The site on ApaG from Sinorhizobium fredii posed a mixed chemical problem: a binder had to cover exposed nonpolar side chains on β-strands while satisfying the backbone groups and charges around them. All structures and effects described here came from computation, not experiment.

Target sequence: MYRALTRDIEVTVEPYYLEEQSDPDDSRYVWGYRIVISNHSEIAVRLMTRYWHITDENGQVDEVSGPGVIGEQPLLNPGDTYEYSSGCPLDTPSGVMFGHYSMEAEDGETFNVAIPAFSLDSPGLVRTLN

Starting minibinder sequence: MSEEFKELRKLLIEILPYADEEQKEFAEKMIELIDKGDENGLFKLIYENLSDFFDLARFAEENGKDTDVMFKIMFQ

A model of the two together, with the target as the first chain:
Amino acid sequence: MYRALTRDIEVTVEPYYLEEQSDPDDSRYVWGYRIVISNHSEIAVRLMTRYWHITDENGQVDEVSGPGVIGEQPLLNPGDTYEYSSGCPLDTPSGVMFGHYSMEAEDGETFNVAIPAFSLDSPGLVRTLN
Amino acid sequence: MSEEFKELRKLLIEILPYADEEQKEFAEKMIELIDKGDENGLFKLIYENLSDFFDLARFAEENGKDTDVMFKIMFQ
């Protein structure tokens, strides 16, 4: 479980390897990730855009931005949570993702909420440093 | 319908003549959902079949297509 807190907006990420969708013999590695966004602040915010930075194990970088998440721009009132899942295919058995959401407060101010950096790891990838 | 889904539709149409039967069936399902305006259905189809979608992106790249839109749709 990975976590970041920005202005009392909490983002947690749970990545998980999707063995059924992966084929390591063909350099196909797929993860799901579950994200929970919790508004612990006293103001309402709306998720407007997302940004992702994706790095594979060879150092190849992909950057993606777009409106909302899964076709939605959720409004989070104080105390609200929003949960969604998505996936990440890579050509390598590991990688790293991080990013941010752009939020709009009820007064029209916009600010970025961090998405914590998280590792994408596959079965058989074992770090054994003692 | 978002501009990203319009762009995906165009790309899918362009690769249909080169696709095998399984790829063609997958692409046609996506085009149908785009034409219906069923964004939630399209996202669901893609995320339940991410490896097939990624394979299709590689196929499109092999045929000289720009696949940036497919990456944007994959990474939510």

Each variant of this 76-residue binder was made from, and compared with, the best design so far, called the template.

## Variant 1

L50I, F54Y and F71K altered three helical residues. Leu50 had contacted target Gln21, Val30 and Gly87; Phe54, target Arg28, Pro89 and Asp91; and Phe71, target Asp62. A large predicted gain made this the template. Ile50 also reached target Pro89, Tyr54 hydrogen-bonded to Asp91, and Lys71 formed a salt bridge with Asp62. Giving both carboxylates polar partners probably helped, although no mutation was isolated.

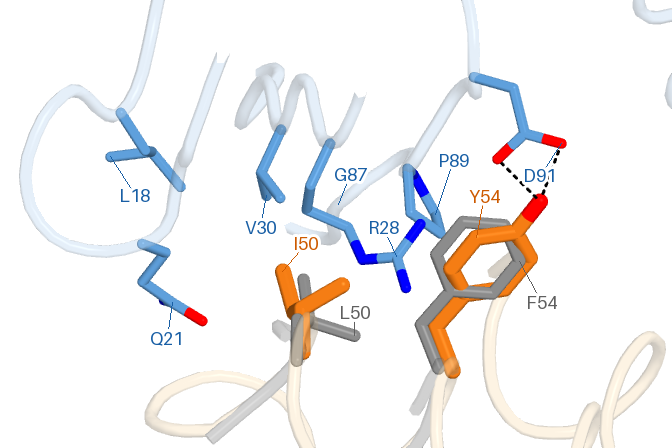
L50I and F54Y (old side chains gray, new orange) with target Val30, Pro89 and Asp91 (blue). Each close-up shows one of several predicted models, with close polar atoms joined by dashes; the description keeps to bonds found in a majority of the models.

## Variant 2

S51A and Q76R accompanied the reversions Y54F and K71F, which replaced the partners of target Asp91 and Asp62. Ser51 had bonded to target Gln21 and Arg28, and the terminal Gln76 to target Tyr33, Trp52, Ile70, Tyr84 and Ser86. The calculation strongly disfavored the variant. No reliable binding geometry emerged, possibly because several polar contacts were disturbed together.

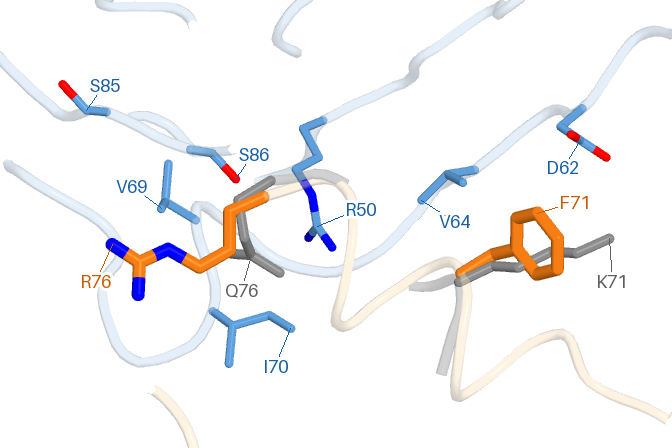
Q76R and K71F with target Arg50, Asp62 and Ile70.

## Variant 3

I50H, S51H and D55V changed helix 4, where Ile50 lay against target Val30, Gly87 and Pro89, and Ser51 and Asp55 engaged target Arg28. Predicted affinity was essentially unchanged, and the template stayed. His50 lost target Val30 and Val55 lost the salt bridge, but His51 bonded to target Arg28, Leu90 and Asp91, while binder Asp52 paired with Arg28. These changes may have cancelled out.

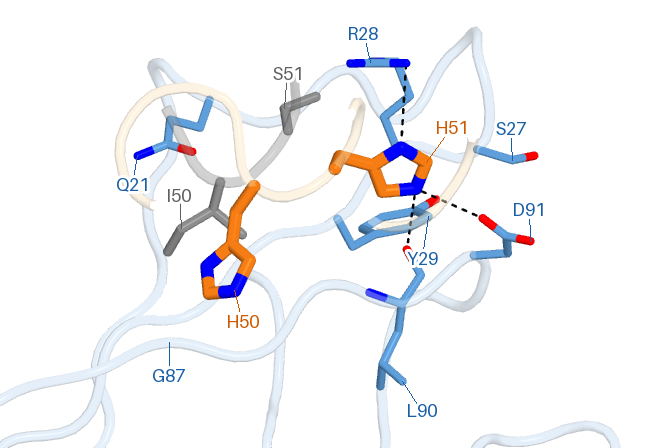
I50H and S51H with target Arg28, Gly87 and Asp91.

## Variant 4

I50M, S51A and K71L replaced residues contacting target Val30, Arg28 and Asp62, respectively. This combination underperformed in silico. Met50 retained the nonpolar contacts, but Leu71 could not form the salt bridge, and hydrogen bonds to target Gln21, Arg28 and Asp91 disappeared. Those losses apparently outweighed new polar contacts elsewhere.

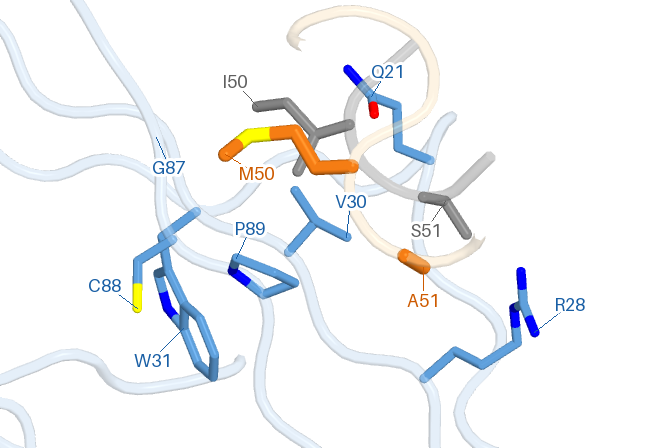
I50M and S51A with target Gln21, Arg28 and Val30.

## Variant 5

E48A was combined with F75Y and Q76N in the binder's tail. The Glu48 backbone had bonded to target Gln21, Phe75 had nestled among target Ile54, Val64, Cys88 and Pro89, and Gln76 had met target Ile70. The predicted loss was large. The tail kept its contacts and added hydrogen bonds, but binder Ala48 and Tyr47 lost their bonds to Gln21, and Tyr47 also left target Tyr16 and Ser86. Loosening of helix 3 may have been responsible.

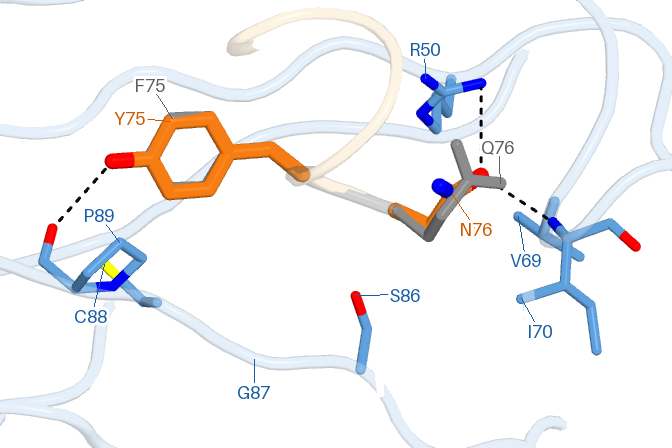
F75Y and Q76N with target Arg50, Ile70 and Pro89.

## Variant 6

This variant carried F43Y, D55N, E61K and F75Y. Phe43 had covered target Ile70 and Gly71, Asp55 had paired with target Arg28, and Phe75 had occupied the patch around target Val64; Glu61 had no persistent partner. The calculation showed no clear preference, so the template was retained. Both tyrosines preserved the packing, Tyr75 bonded to the target Pro89 backbone, and Asn55 hydrogen-bonded to Arg28. These bonds perhaps offset the lost salt bridges from binder Asp55 to Arg28 and from binder Arg58 to target Asp91.

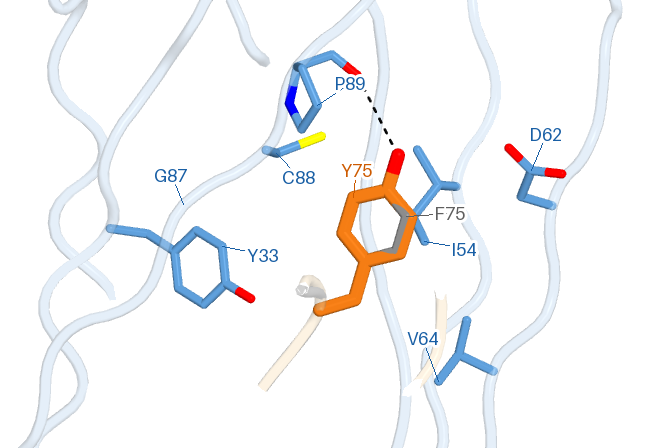
F75Y with target Ile54, Val64 and Pro89.

## Variant 7

Y47Q, N49Q, F75M and Q76I spanned two regions. Tyr47 had contacted target Tyr16, Gln21, Ser85 and Ser86, and Asn49 had grazed Gln21, while Phe75 and Gln76 had held the tail against target Val64 and Ile70. The variant fell far short of the template in silico and could not be placed with confidence. Losing both the ring at 47 and the terminal amide was a plausible cause.

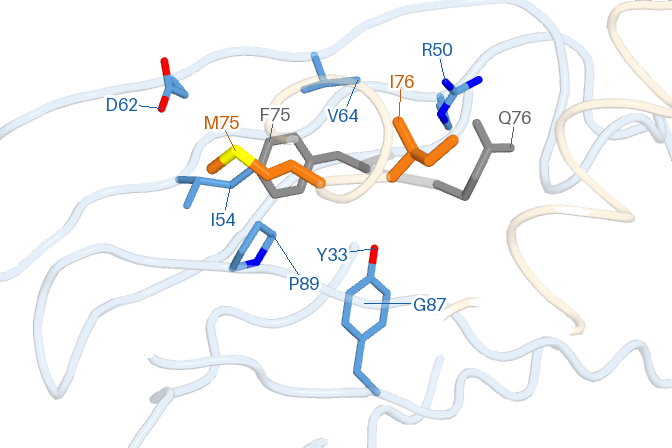
F75M and Q76I with target Tyr33, Arg50 and Val64.

## Variant 8

F43Y, D55N and F75Y returned, at positions facing target Ile70, Arg28 and Val64, now with Y47G, which removed the ring lying on target Ser85 and Ser86. The set was expected to reduce affinity sharply. Gly47 made no lasting contact, and binder Ile50 lost target Gln21 and Val30. Because variant 6 had tolerated the other three mutations, Y47G was the likely cause, through lost packing or a more flexible helix.

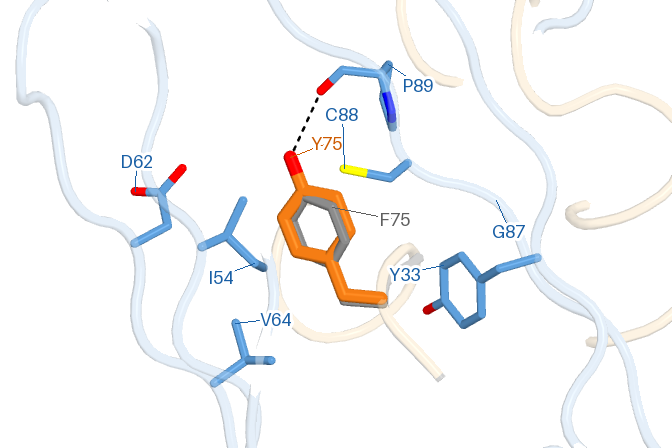
F75Y with target Val64, Cys88 and Pro89.

## Variant 9

I50D, Y54F and F75R replaced three residues surrounding target Pro89, of which Tyr54 also bonded to target Asp91. A large predicted loss followed, and the binder shifted position. Arg75 paired with target Asp62, but Asp50 had no stable contact and Phe54 moved onto target Gln21 and Val30. The cost of burying a carboxylate at position 50 may have driven the rearrangement.

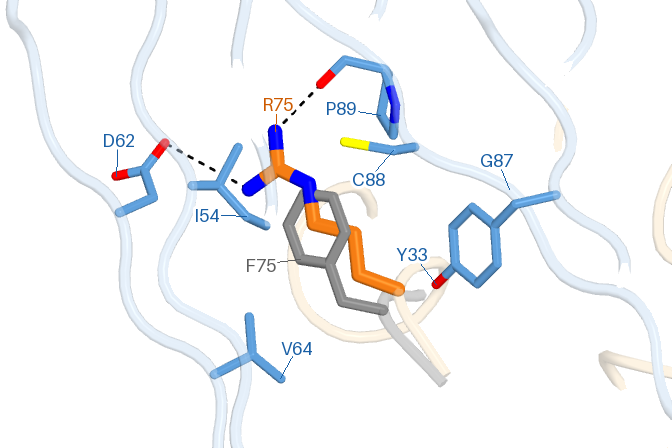
F75R with target Asp62, Val64 and Pro89.

## Variant 10

S51G, A57V and F75N came next. Ser51 had bonded to target Gln21 and Arg28, Ala57 had no steady partner, and Phe75 had covered target Ile54, Val64, Cys88 and Pro89. The variant outperformed the template in silico and replaced it. Gly51 kept the Gln21 bond, while Asn75 still touched Val64 and bonded to the target Gly87 backbone. Binder Arg58 gained a salt bridge and a hydrogen bond with target Asp26. The new polar contacts may have outweighed the reduced packing, but no single mutation could be credited.

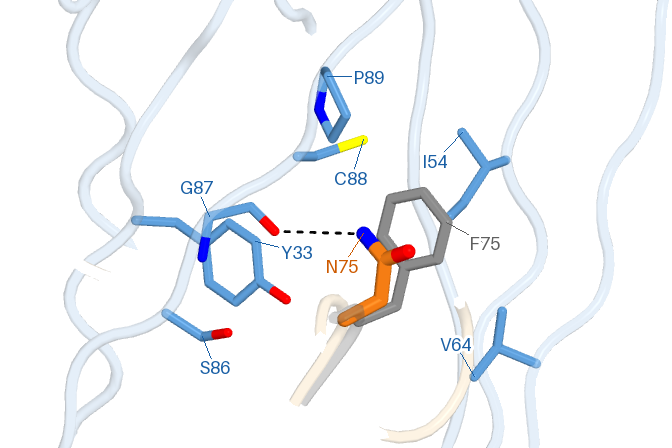
F75N with target Val64 and Gly87.

## Variant 11

D55W, K71R and N75L were introduced together. Asp55 had paired with target Arg28 near the like-charged Asp26, Lys71 now only brushed target Asp62 and Val64, and Asn75 had bonded to target Gly87. Neither gain nor loss was predicted, and the template stood. Trp55 made little contact, Arg71 paired with Asp62, and Leu75 rested on target Ile54, Val64 and Cys88. The exchange of contacts was seemingly even.

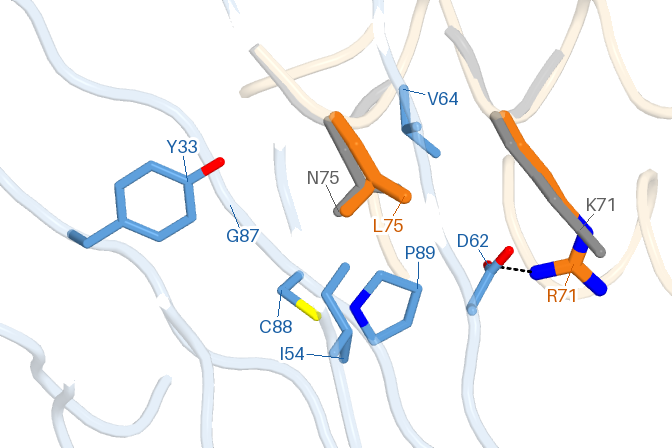
N75L and K71R with target Ile54, Asp62 and Val64.

## Variant 12

G51A, K71L and Q76R changed the glycine bonded to target Gln21, the lysine near target Asp62, and the glutamine bonded to target Trp52, Ile70, Tyr84 and Ser86. They were heavily disfavored by the calculation, which gave no dependable complex. As in variant 2, a terminal arginine might have been too long, or repelled by target Arg50.

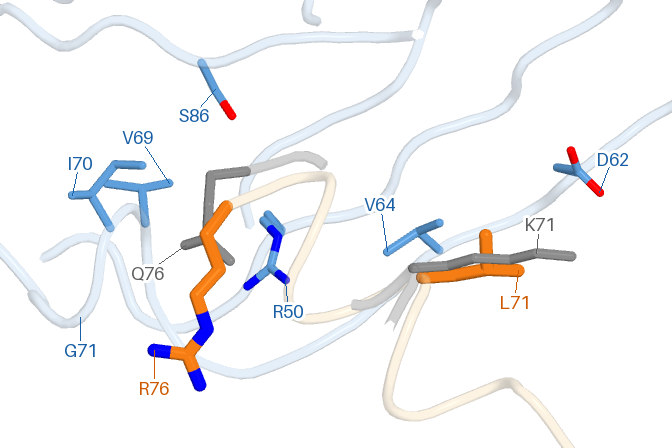
Q76R and K71L with target Arg50, Asp62 and Ile70.

## Variant 13

F43V, D55E and K71N replaced the ring on target Ile70 and Gly71, the partner of target Arg28, and the lysine near target Asp62. Affinity was expected to fall substantially. Val43 no longer reached Gly71, Glu55 kept the salt bridge, and Asn71 merely skimmed target Val64. Reduced coverage at position 43 may have mattered, but these modest changes did not explain the size of the loss.

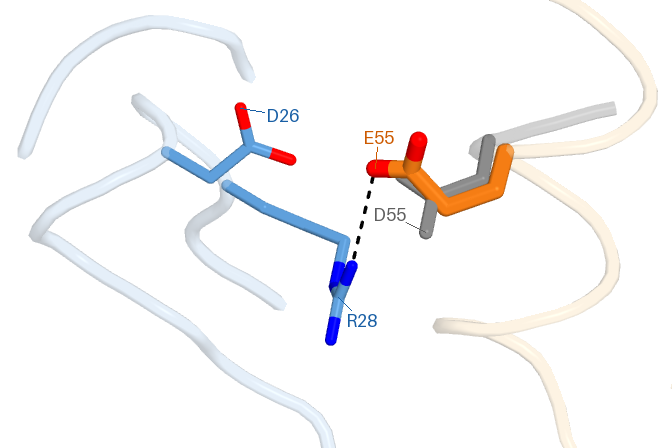
D55E with target Asp26 and Arg28.

## Variant 14

N49S and G51N altered two neighbors of target Gln21, and Q76Y replaced the amide bonded to the target Ile70 backbone. The variant underperformed markedly in silico. Its placement was too uncertain to assign contacts, although the result fitted the idea that position 76 needed a compact amide.

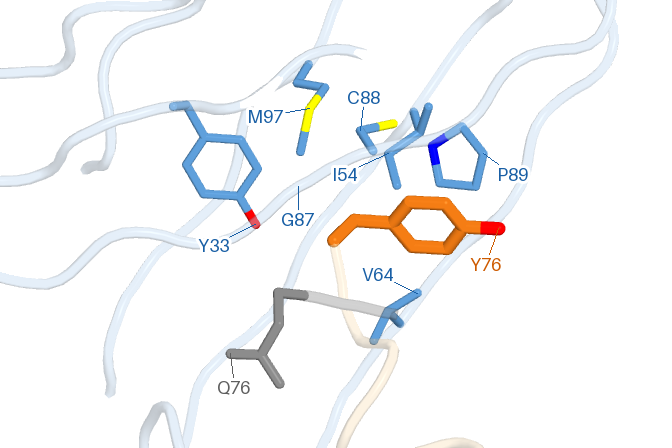
Q76Y, with the old binder laid onto the new pose, near target Tyr33, Ile54 and Met97.

## Variant 15

F43Y, Y47F, K72E and Q76N were combined. Phe43 had covered target Ile70 and Gly71; Tyr47 had contacted target Tyr16, Gln21, Ser85 and Ser86; the Lys72 backbone had bonded to target Arg50; and Gln76 had engaged Ile70. A slight predicted gain made this the template. Both rings kept their packing, although Phe47 lacked the Tyr16 and Gln21 bonds. Glu72 retained the backbone bond, and Asn76 kept the terminal bonds while adding contacts with target Tyr33 and Arg50. A closer terminal fit or a more suitable charge near Arg50 may have contributed, but neither was isolated.

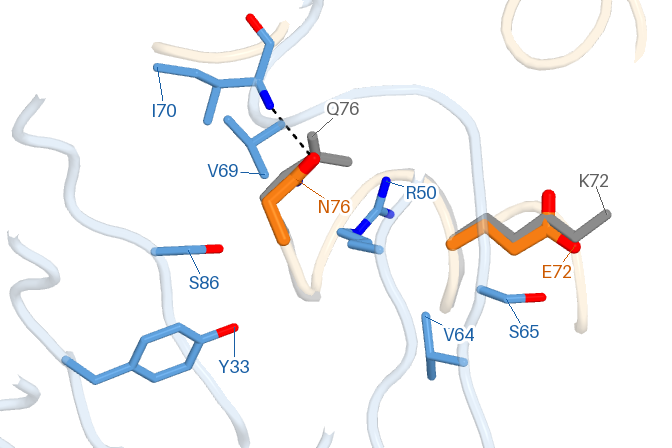
Q76N and K72E with target Tyr33, Arg50 and Ile70.

## The resulting design

Variant 15 was the best overall. It carried forward the mutations of variants 1 and 10 and was expected to enhance affinity greatly over the starting design.

Final sequence: MSEEFKELRKLLIEILPYADEEQKEFAEKMIELIDKGDENGLYKLIFENIGDFYDLVRFAEENGKDTDVMKEIMNN

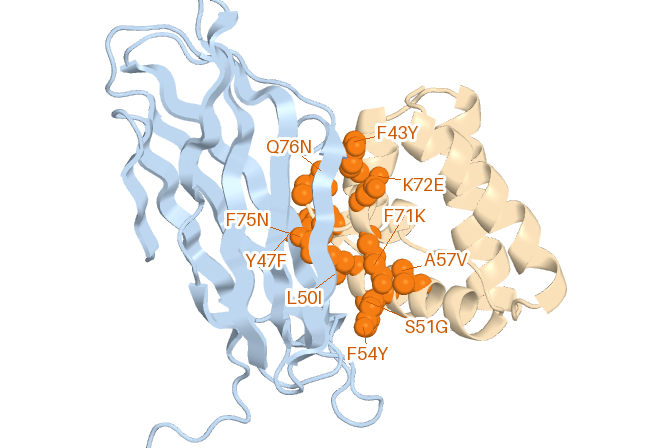
The final complex, with the target pale blue, the binder pale orange and side chains that differ from the start as orange spheres.

The predictions favored aromatic rings at binder positions 43 and 47, over target Ile70 and Ser85, and isoleucine at 50, beside target Val30. The target's carboxylates were best served by polar partners: binder Tyr54 for Asp91, Arg58 for Asp26 and Asp91, and lysine or arginine at 71 for Asp62. The tail attached largely through its backbone, accepting aromatic, leucine or asparagine side chains at 75 but, among those tried, only glutamine or asparagine at 76. Positions 51 and 55 tolerated varied chemistry. Although mutations were always tested in groups, the predictions argued against removing either ring, placing a carboxylate at 50, neutralizing 71, or giving up the side-chain amide at 76.